The target is an Spx/MgsR family transcriptional regulator from Helicobacter. Its site is a lysine-rich surface made up of helices and neighboring loops.

Target sequence: MKKCAKIYGIRNCGSVQKALKFLELANVRYDFIDFKLNPPSQADITRWCEIFGIESLLNSKGMTYKKLGLGKQNLNLEDKLKQIEQHPTLIKRPIIEIYETLDTKQPKEFLIGFDETKYKATFSDS

Starting design, a 64-residue minibinder: DEEERLRDDMLDLIFMIEMALRKARRGEMSEREMLEFIDYVAFAIPYLPRSRKRVARKRRRRNQ

In silico complex, binder last:
């Protein structure tokens, strides 16, 4: 069975470009979901936080994180999730949801950011 | 690296500008949101490259 993916982010971001190149070279079928056209919902963000954890989800090196001073604020988890919904650039990119087939309704694997070793392990077991 | 990080920061700024413009065109942007957007753009300005340093140096010499 060939895996397929949904990949979320901002298309021209460096990590997103690396991920897209990897998927194309590996012949993985994917849909790119642009945050600009399809901003993540509170439900999406909550689910991703449960999967990755809040520290892995946050783009702590980015300008938005620094501007909002999130590293200096003592926000609880609920308030951090509200900030992410209001500022999607806080989300580390890309997020990848991996499906076993095109008809599968629920993803089975998840990736965040670009990590070539993780991508090789994930997409080479066919 | 630092160059890729700077490029991504600029793309994040462009993203924020595009989202703000969409909201404004729909009449959905509050006064608070407009001020927050302006404050965000102002925060980003000091990260613009190099040509500012040269202009500032020329102004100081002329004012002597």
């Amino acid at each position: 069975m060939k895996k397929c993916a949904k990949i979320y982010g901002i298309r021209n971001c460096g990590s997103v470009q690396k991920a897209l190149k990897f998927l194309e070279l590996a012949n993985v079928r994917y849909d790119f979901i642009d945050f600009k056209l399809n901003p993540p919902s509170q439900a999406d963000i909550t689910r991703w936080c449960e999967i990755f954890g809040i520290e892995s989800l946050l783009n702590s090196k980015g300008m938005t994180y620094k501007k909002l001073g999130l590293g200096k604020q003592n926000l609880n988890l609920e308030d951090k999730l509200k900030q992410i919904e209001q500022h999607p650039t806080l989300i580390k990119r890309p997020i990848i949801e991996i499906y076993e087939t095109l008809d599968t309704k629920q993803p089975k694997e998840f990736l965040i950011g670009f990590d070539e070793t993780k991508y090789k392990a994930t997409f080479s077991d066919s | 690296d630092e160059e890729e990080r700077l490029r991504d920061d600029m793309l994040d700024l462009i993203f924020m500008i595009e989202m703000a413009l969409r909201k404004a065109r729909r009449g959905e942007m509050s006064e608070r949101e407009m001020l927050e957007f302006i404050d965000y753009v102002a925060f980003a300005i000091p990260y613009l490259p190099r040509s500012r340093k040269r202009v500032a140096r020329k102004r100081r010499r002329r004012n002597q």

The binder's first helix lies against the target's Asn12 to Lys18 stretch and reaches Lys36, Thr89 and Arg93, while its second covers target Met63, Thr64, Lys66 and Lys67. All complexes here are computer models, and the outcomes drawn from them are predictions, not measurements. Every mutation is in the binder and is made on the incumbent, the best design so far.

## Trial 1: Leu11Ala

Leu11Ala, in the first helix, raises computed binding and is carried forward. The leucine rested against target Asn12, whereas alanine touches both Asn12 and Cys13. A smaller side chain may let the helix settle against this loop, even though binder Arg7 and Asp9 lose hydrogen bonds to the target backbone.

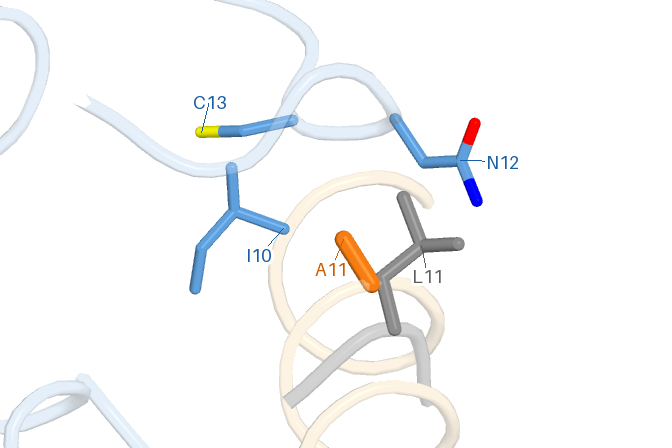
Leu11Ala, with the old side chain in gray, the new one in orange, and target Ile10, Asn12 and Cys13 in blue. Dashes in these pictures mark polar contacts in a single prediction; some don't hold up in repeat predictions, and the text doesn't count them.

## Trial 2: Asp8Asn

With Asp8Asn, computed binding holds about level, and the incumbent stays. Like aspartate, asparagine lies against target Cys13 and hydrogen-bonds to the Gly14 backbone. It adds a bond to the Ser15 backbone without evident benefit, but the negative charge appears dispensable here.

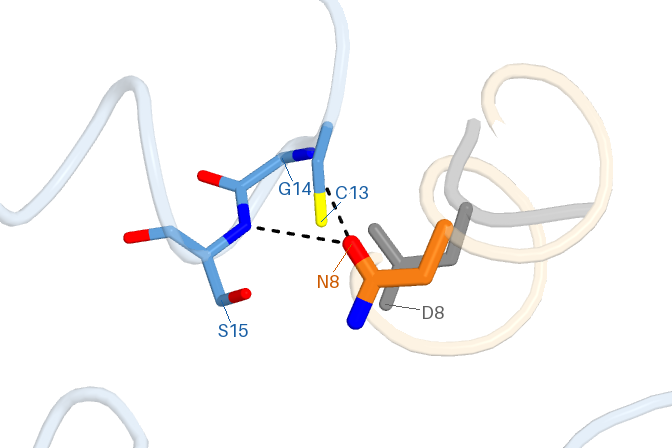
Asp8Asn beside target Cys13, Gly14 and Ser15.

## Trial 3: Glu4Gly, Asp12Ile, Ala44Val

Together, Glu4Gly, Asp12Ile and Ala44Val make the design far less likely to bind, by the model, and are dropped. In the incumbent, Glu4 and Asp12 form salt bridges with target Lys18 and Arg93, respectively, and Ala44 touches target Met63. The variant cannot be placed reliably. Lost charge pairing, a helix loosened by glycine or crowding by valine could each contribute.

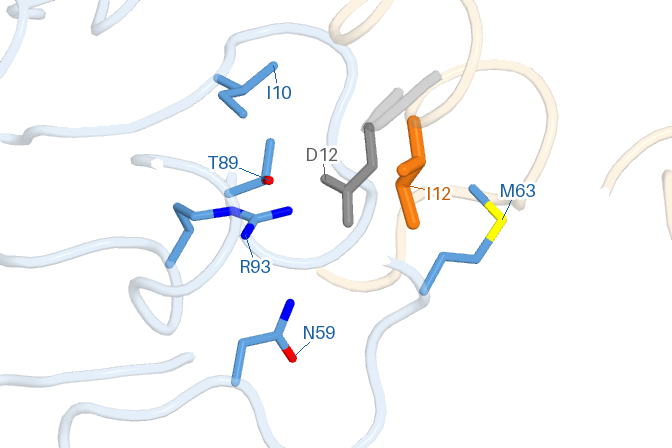
Asp12Ile, laid onto the earlier design's pose, near target Thr89 and Arg93.

## Trial 4: Glu4Asp, Asp12Asn, Asp39Ser

Computed binding goes down with Glu4Asp, Asp12Asn and Asp39Ser, so none is kept. The original acids pair with target Lys18, Arg93 and Lys67, in that order. No dependable complex emerges, but shortening one acid and neutralizing the others plausibly weakens the match to this positive surface.

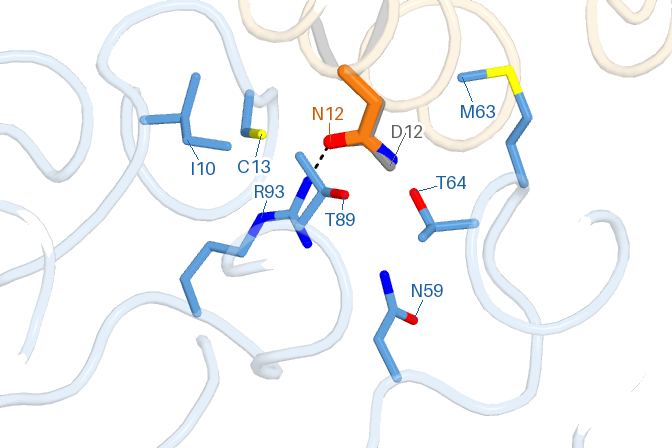
Asp12Asn among target residues including Asn59, Thr89 and Arg93.

## Trial 5: Arg5Glu, Asp8Glu, Phe15Tyr

By the model, a design with Arg5Glu, Asp8Glu and Phe15Tyr is about as likely to bind as the incumbent, which remains. Glu5 removes a positive charge near target Lys61 but only grazes that residue. Glu8 gains hydrogen bonds to target Ser15 and a salt bridge with Arg93. Tyr15 occupies the same target patch as phenylalanine: Ile10, Phe35, Lys36, Pro88 and Thr89. The contacts do not explain why the additions bring no gain.

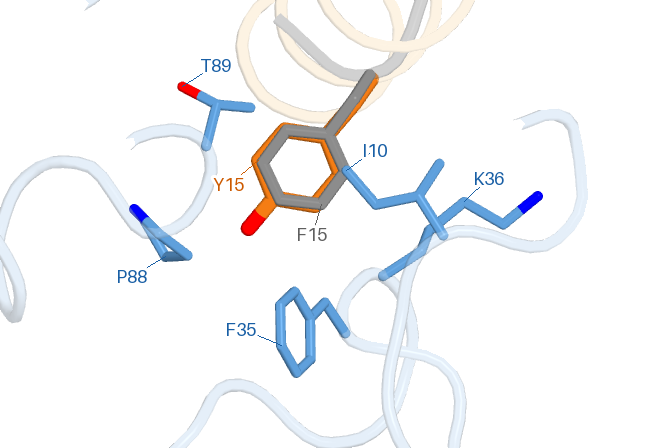
Phe15Tyr with target Ile10, Phe35, Lys36, Pro88 and Thr89.

## Trial 6: Arg22Lys

Arg22Lys leaves computed binding essentially unchanged and is not adopted. Arginine, late in the first helix, hydrogen-bonds to the backbone of target Lys36, which the shorter lysine scarcely reaches. That bond seems to contribute little.

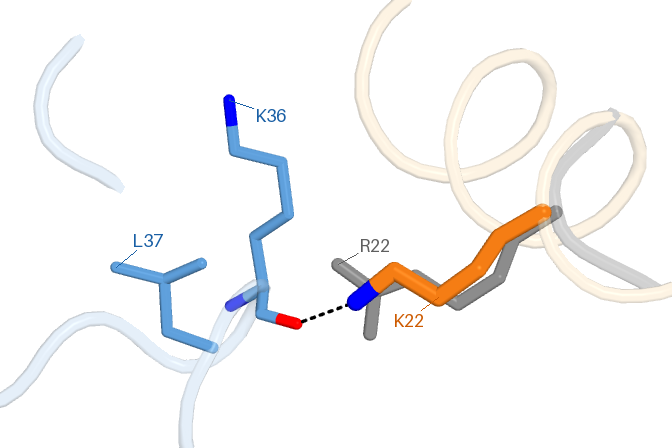
Arg22Lys near target Lys36 and Leu37.

## Trial 7: Asp8Glu, Asp9Leu, Ala44Lys

Combining Asp8Glu, Asp9Leu and Ala44Lys lowers computed binding, and the incumbent stands. Binder Asp9 and Ala44 flank target Met63 from different helices, but the variant's placement is uncertain. Since Glu8 was tolerated in trial 5, suspicion falls on the bulkier leucine and lysine, which may crowd the methionine.

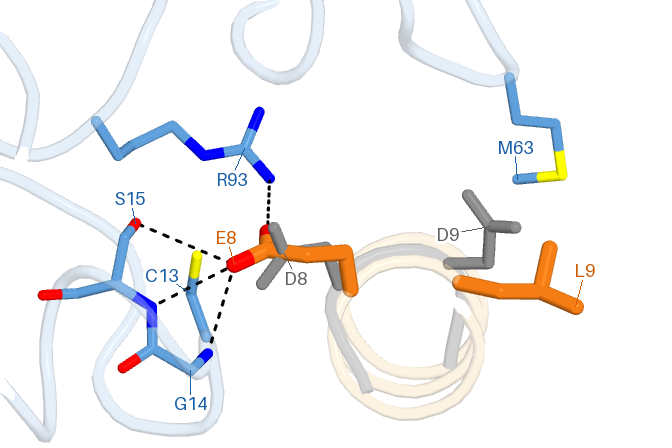
Asp8Glu and Asp9Leu with target Cys13, Ser15, Met63 and Arg93.

## Trial 8: Asp12Gly, Glu18Arg, Tyr47Phe

Computed binding falls sharply with Asp12Gly, Glu18Arg and Tyr47Phe, and all are discarded. The first removes the acid paired with target Arg93, and the second turns the partner of target Lys36 into a like charge. The third takes the hydroxyl off a ring lying against target Met63 and Lys66. The charge changes look the likelier cause, though there is no trustworthy pose to check.

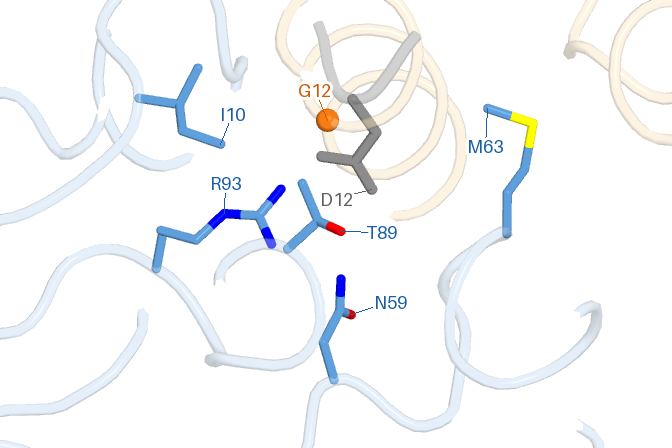
Asp12Gly, overlaid on the earlier design's pose, near target Thr89 and Arg93.

## Trial 9: Glu4Ile, Arg7Met, Arg22Lys

Glu4Ile, Arg7Met and Arg22Lys give a design far more likely to bind, by the model, and it becomes the incumbent. Ile4 trades the salt bridge with target Lys18 for packing against it. Met7 touches target Gly14 as arginine did, and Lys22 retains the bond to the target Lys36 backbone. Binder Asp8 also gains hydrogen bonds to target Ser15, and Asp9 recovers its bond to the target Met63 backbone.

Arg22Lys alone was neutral, which points to positions 4 and 7 without separating them. Nonpolar side chains may seat this end of the helix better against the target's glycine and the hydrocarbon stem of its lysine.

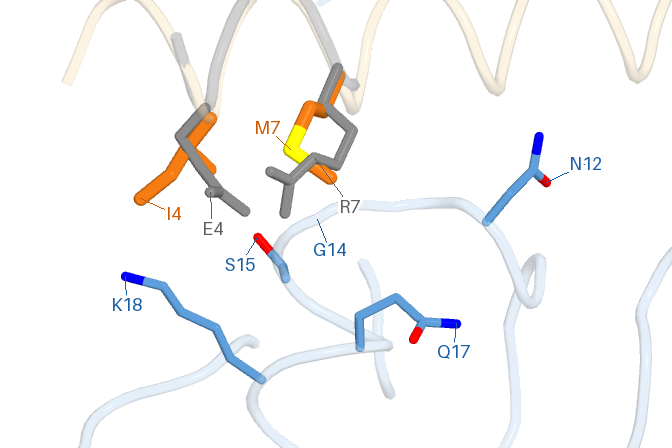
Glu4Ile and Arg7Met beside target Gly14, Ser15 and Lys18.

## Trial 10: Asp12Lys, Glu18Tyr, Tyr40Ile

Asp12Lys, Glu18Tyr and Tyr40Ile send computed binding far down and are rejected. They remove the acids facing target Arg93 and Lys36, along with the tyrosine that hydrogen-bonds to target Thr64. The model finds no convincing arrangement for the variant. Repulsion between binder Lys12 and target Arg93 may compound those losses.

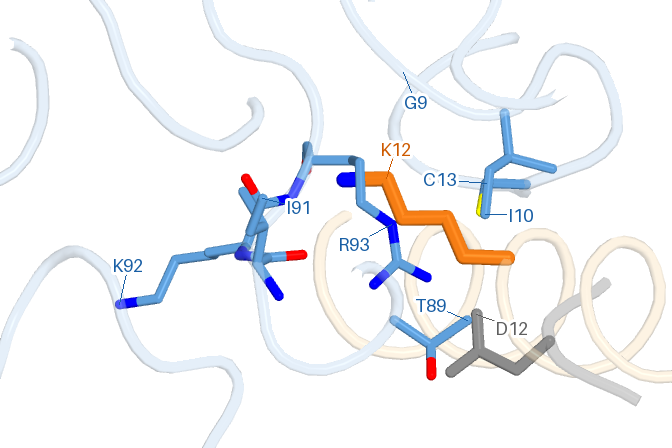
Asp12Lys, superimposed on the earlier design's pose, near target Ile10, Thr89 and Arg93.

## Trial 11: Arg5Gln, Asp8Asn, Arg52Gly

Computed binding goes up with Arg5Gln, Asp8Asn and Arg52Gly, and all three are kept. Gln5 preserves the contact with target Lys61 and adds a hydrogen bond to its backbone. Asn8 maintains the bonds to target Gly14 and Ser15 and picks up Cys13. Position 52 has no lasting contact either way. Given that Asp8Asn was neutral earlier, the new bond or the binder's reduced positive charge may be responsible.

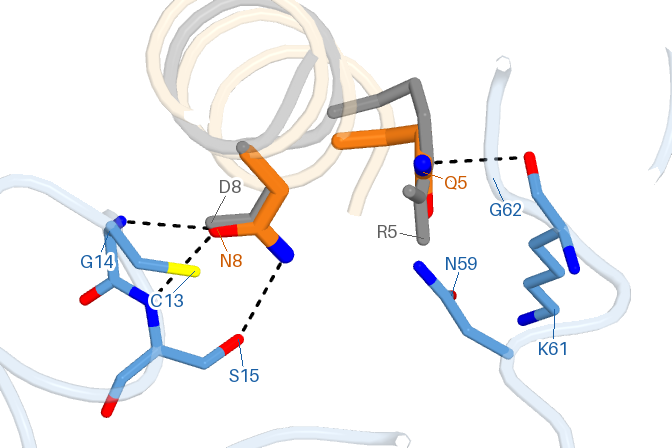
Asp8Asn and Arg5Gln with target Cys13, Gly14, Ser15 and Lys61.

## Trial 12: Met16Ala

Met16Ala makes the design much less likely to bind, by the model, so methionine stays. Neither side chain consistently touches the target, yet binder Asp9 and Lys22 lose their bonds to the target backbone, and Tyr40 loses contact with target Met63. Methionine may support the binder's own fold, holding its helices in position.

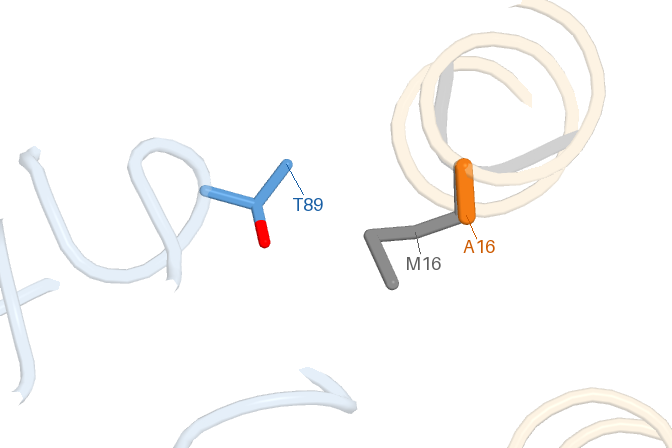
Met16Ala with target Thr89.

## Trial 13: Met7Pro, Ala11Glu, Lys22Arg

A large drop in computed binding follows Met7Pro, Ala11Glu and Lys22Arg, leaving the incumbent in place. The new contacts cannot be assigned with confidence. Proline could distort the helix where methionine met target Gly14, and glutamate may not fit alanine's space against target Asn12 and Cys13. Arg22, tolerated before, is a less likely cause.

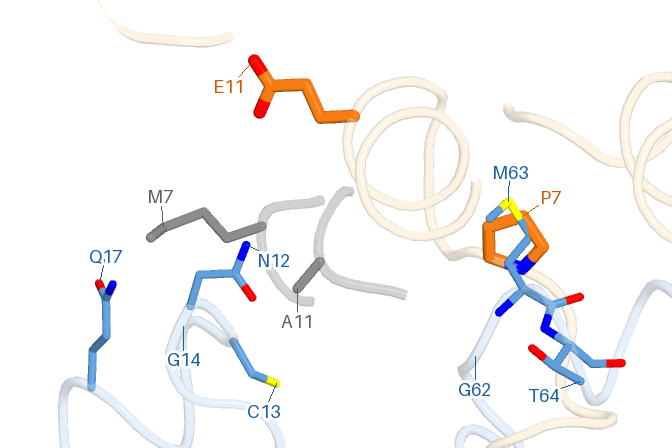
Ala11Glu and Met7Pro, laid onto the earlier design's pose, near target Asn12, Cys13 and Gly14.

## Trial 14: Ile4Val, Phe15Val, Phe43Tyr

The model rates the Ile4Val, Phe15Val and Phe43Tyr variant far less likely to bind, and it is set aside. Its position on the target is unresolved. Valine probably cannot fill the broad patch that binder Phe15 covers around target Phe35 and Pro88. A shorter side chain at target Lys18, or Tyr43's added hydroxyl near target Met63, Lys66 and Lys67, may also matter.

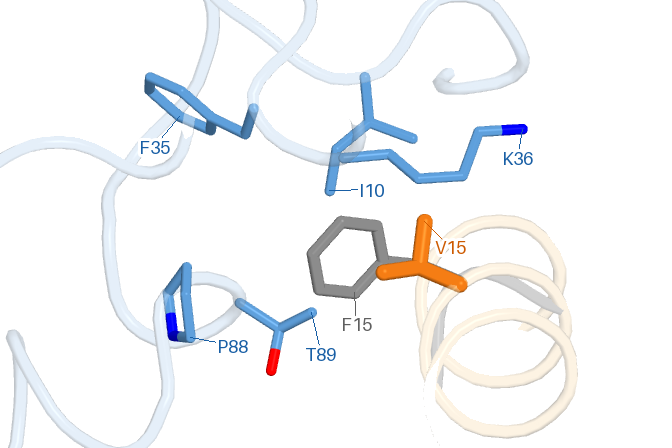
Phe15Val with target Ile10, Phe35, Lys36, Pro88 and Thr89.

## Trial 15: Leu21Lys, Pro49Lys, Lys58Ala

With Leu21Lys, Pro49Lys and Lys58Ala, computed binding rises, giving a new incumbent. None of these positions holds a contact with the target before or after, so the interface offers no explanation. Replacing proline may steady the second helix, but that change is not tested alone.

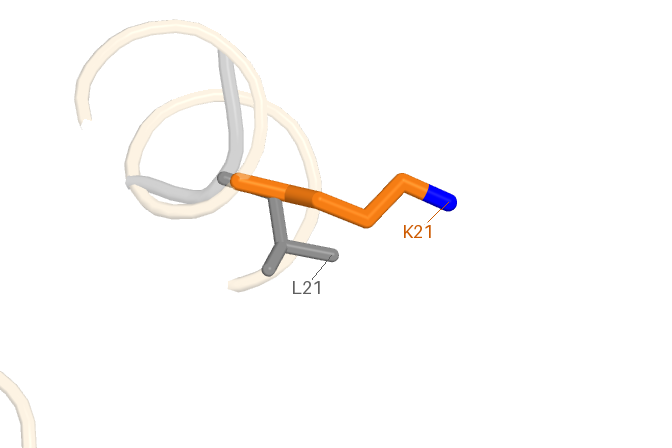
Leu21Lys, with no target residue close enough to draw.

## Trial 16: Met7Arg, Asn8Glu, Gly52Met

Met7Arg, Asn8Glu and Gly52Met barely move computed binding and are not retained. Glu8 gains a salt bridge with target Arg93, but positions 7 and 8 both let go of target Gly14. Binder Ile4 and Asp39 also lose their contacts with target Lys18 and Lys67, while position 52 stays off the interface. Gains and losses may cancel.

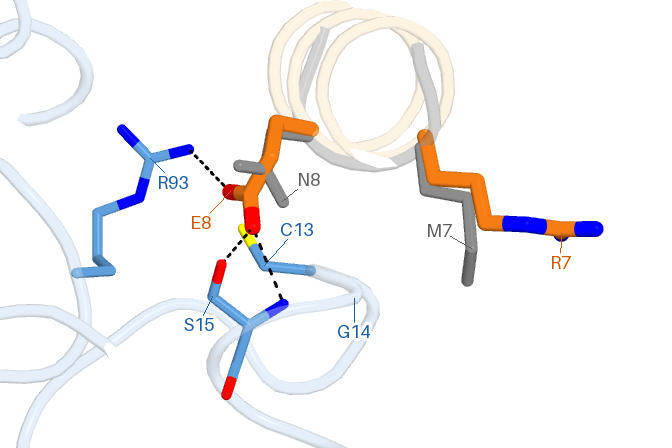
Asn8Glu and Met7Arg near target Cys13, Gly14, Ser15 and Arg93.

## The resulting design

The best design overall comes from trial 15: DEEIQLMNDMADLIFMIEMAKKKARRGEMSEREMLEFIDYVAFAIPYLKRSGKRVARARRRRNQ

It carries Glu4Ile, Arg5Gln, Arg7Met, Asp8Asn, Leu11Ala, Leu21Lys, Arg22Lys, Pro49Lys, Arg52Gly and Lys58Ala. By the model, it is far more likely to bind than the starting design, and its interface is predicted with confidence.

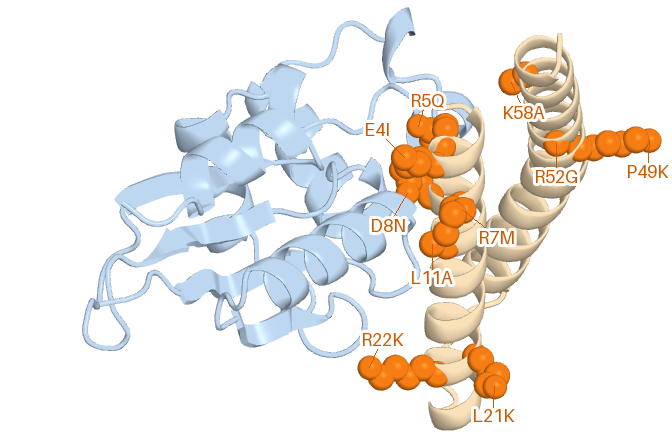
The whole final complex, with the target in pale blue, the binder in pale orange and side chains that differ from the start as orange spheres.

## What the target wants

Early in the first helix, the predictions favor uncharged side chains: nonpolar Ile4 and Met7 against target Lys18 and Gly14, Gln5 bonding to the target Lys61 backbone, and a small Ala11 against target Asn12 and Cys13. Position 8 suits a hydrogen-bonding partner for target Gly14 and Ser15, either acid or amide.

Farther along, they favor an aromatic ring at position 15 and acids at 12, 18 and 39, facing target Arg93, Lys36 and Lys67. In the second helix, Tyr40, Phe43, Ala44, Tyr47 and Leu48 surround target Met63. Support for these choices comes mostly from contacts and combined mutations, whereas a single mutation shows that binder Met16 matters in the model despite lacking a steady target contact.

The predictions argue against shrinking Met16 and, less directly, against replacing Asp12, since every variant lacking it fares worse. Proline at 7, a large side chain at 11, a small one at 15 and extra bulk at 44 also accompany lower computed binding.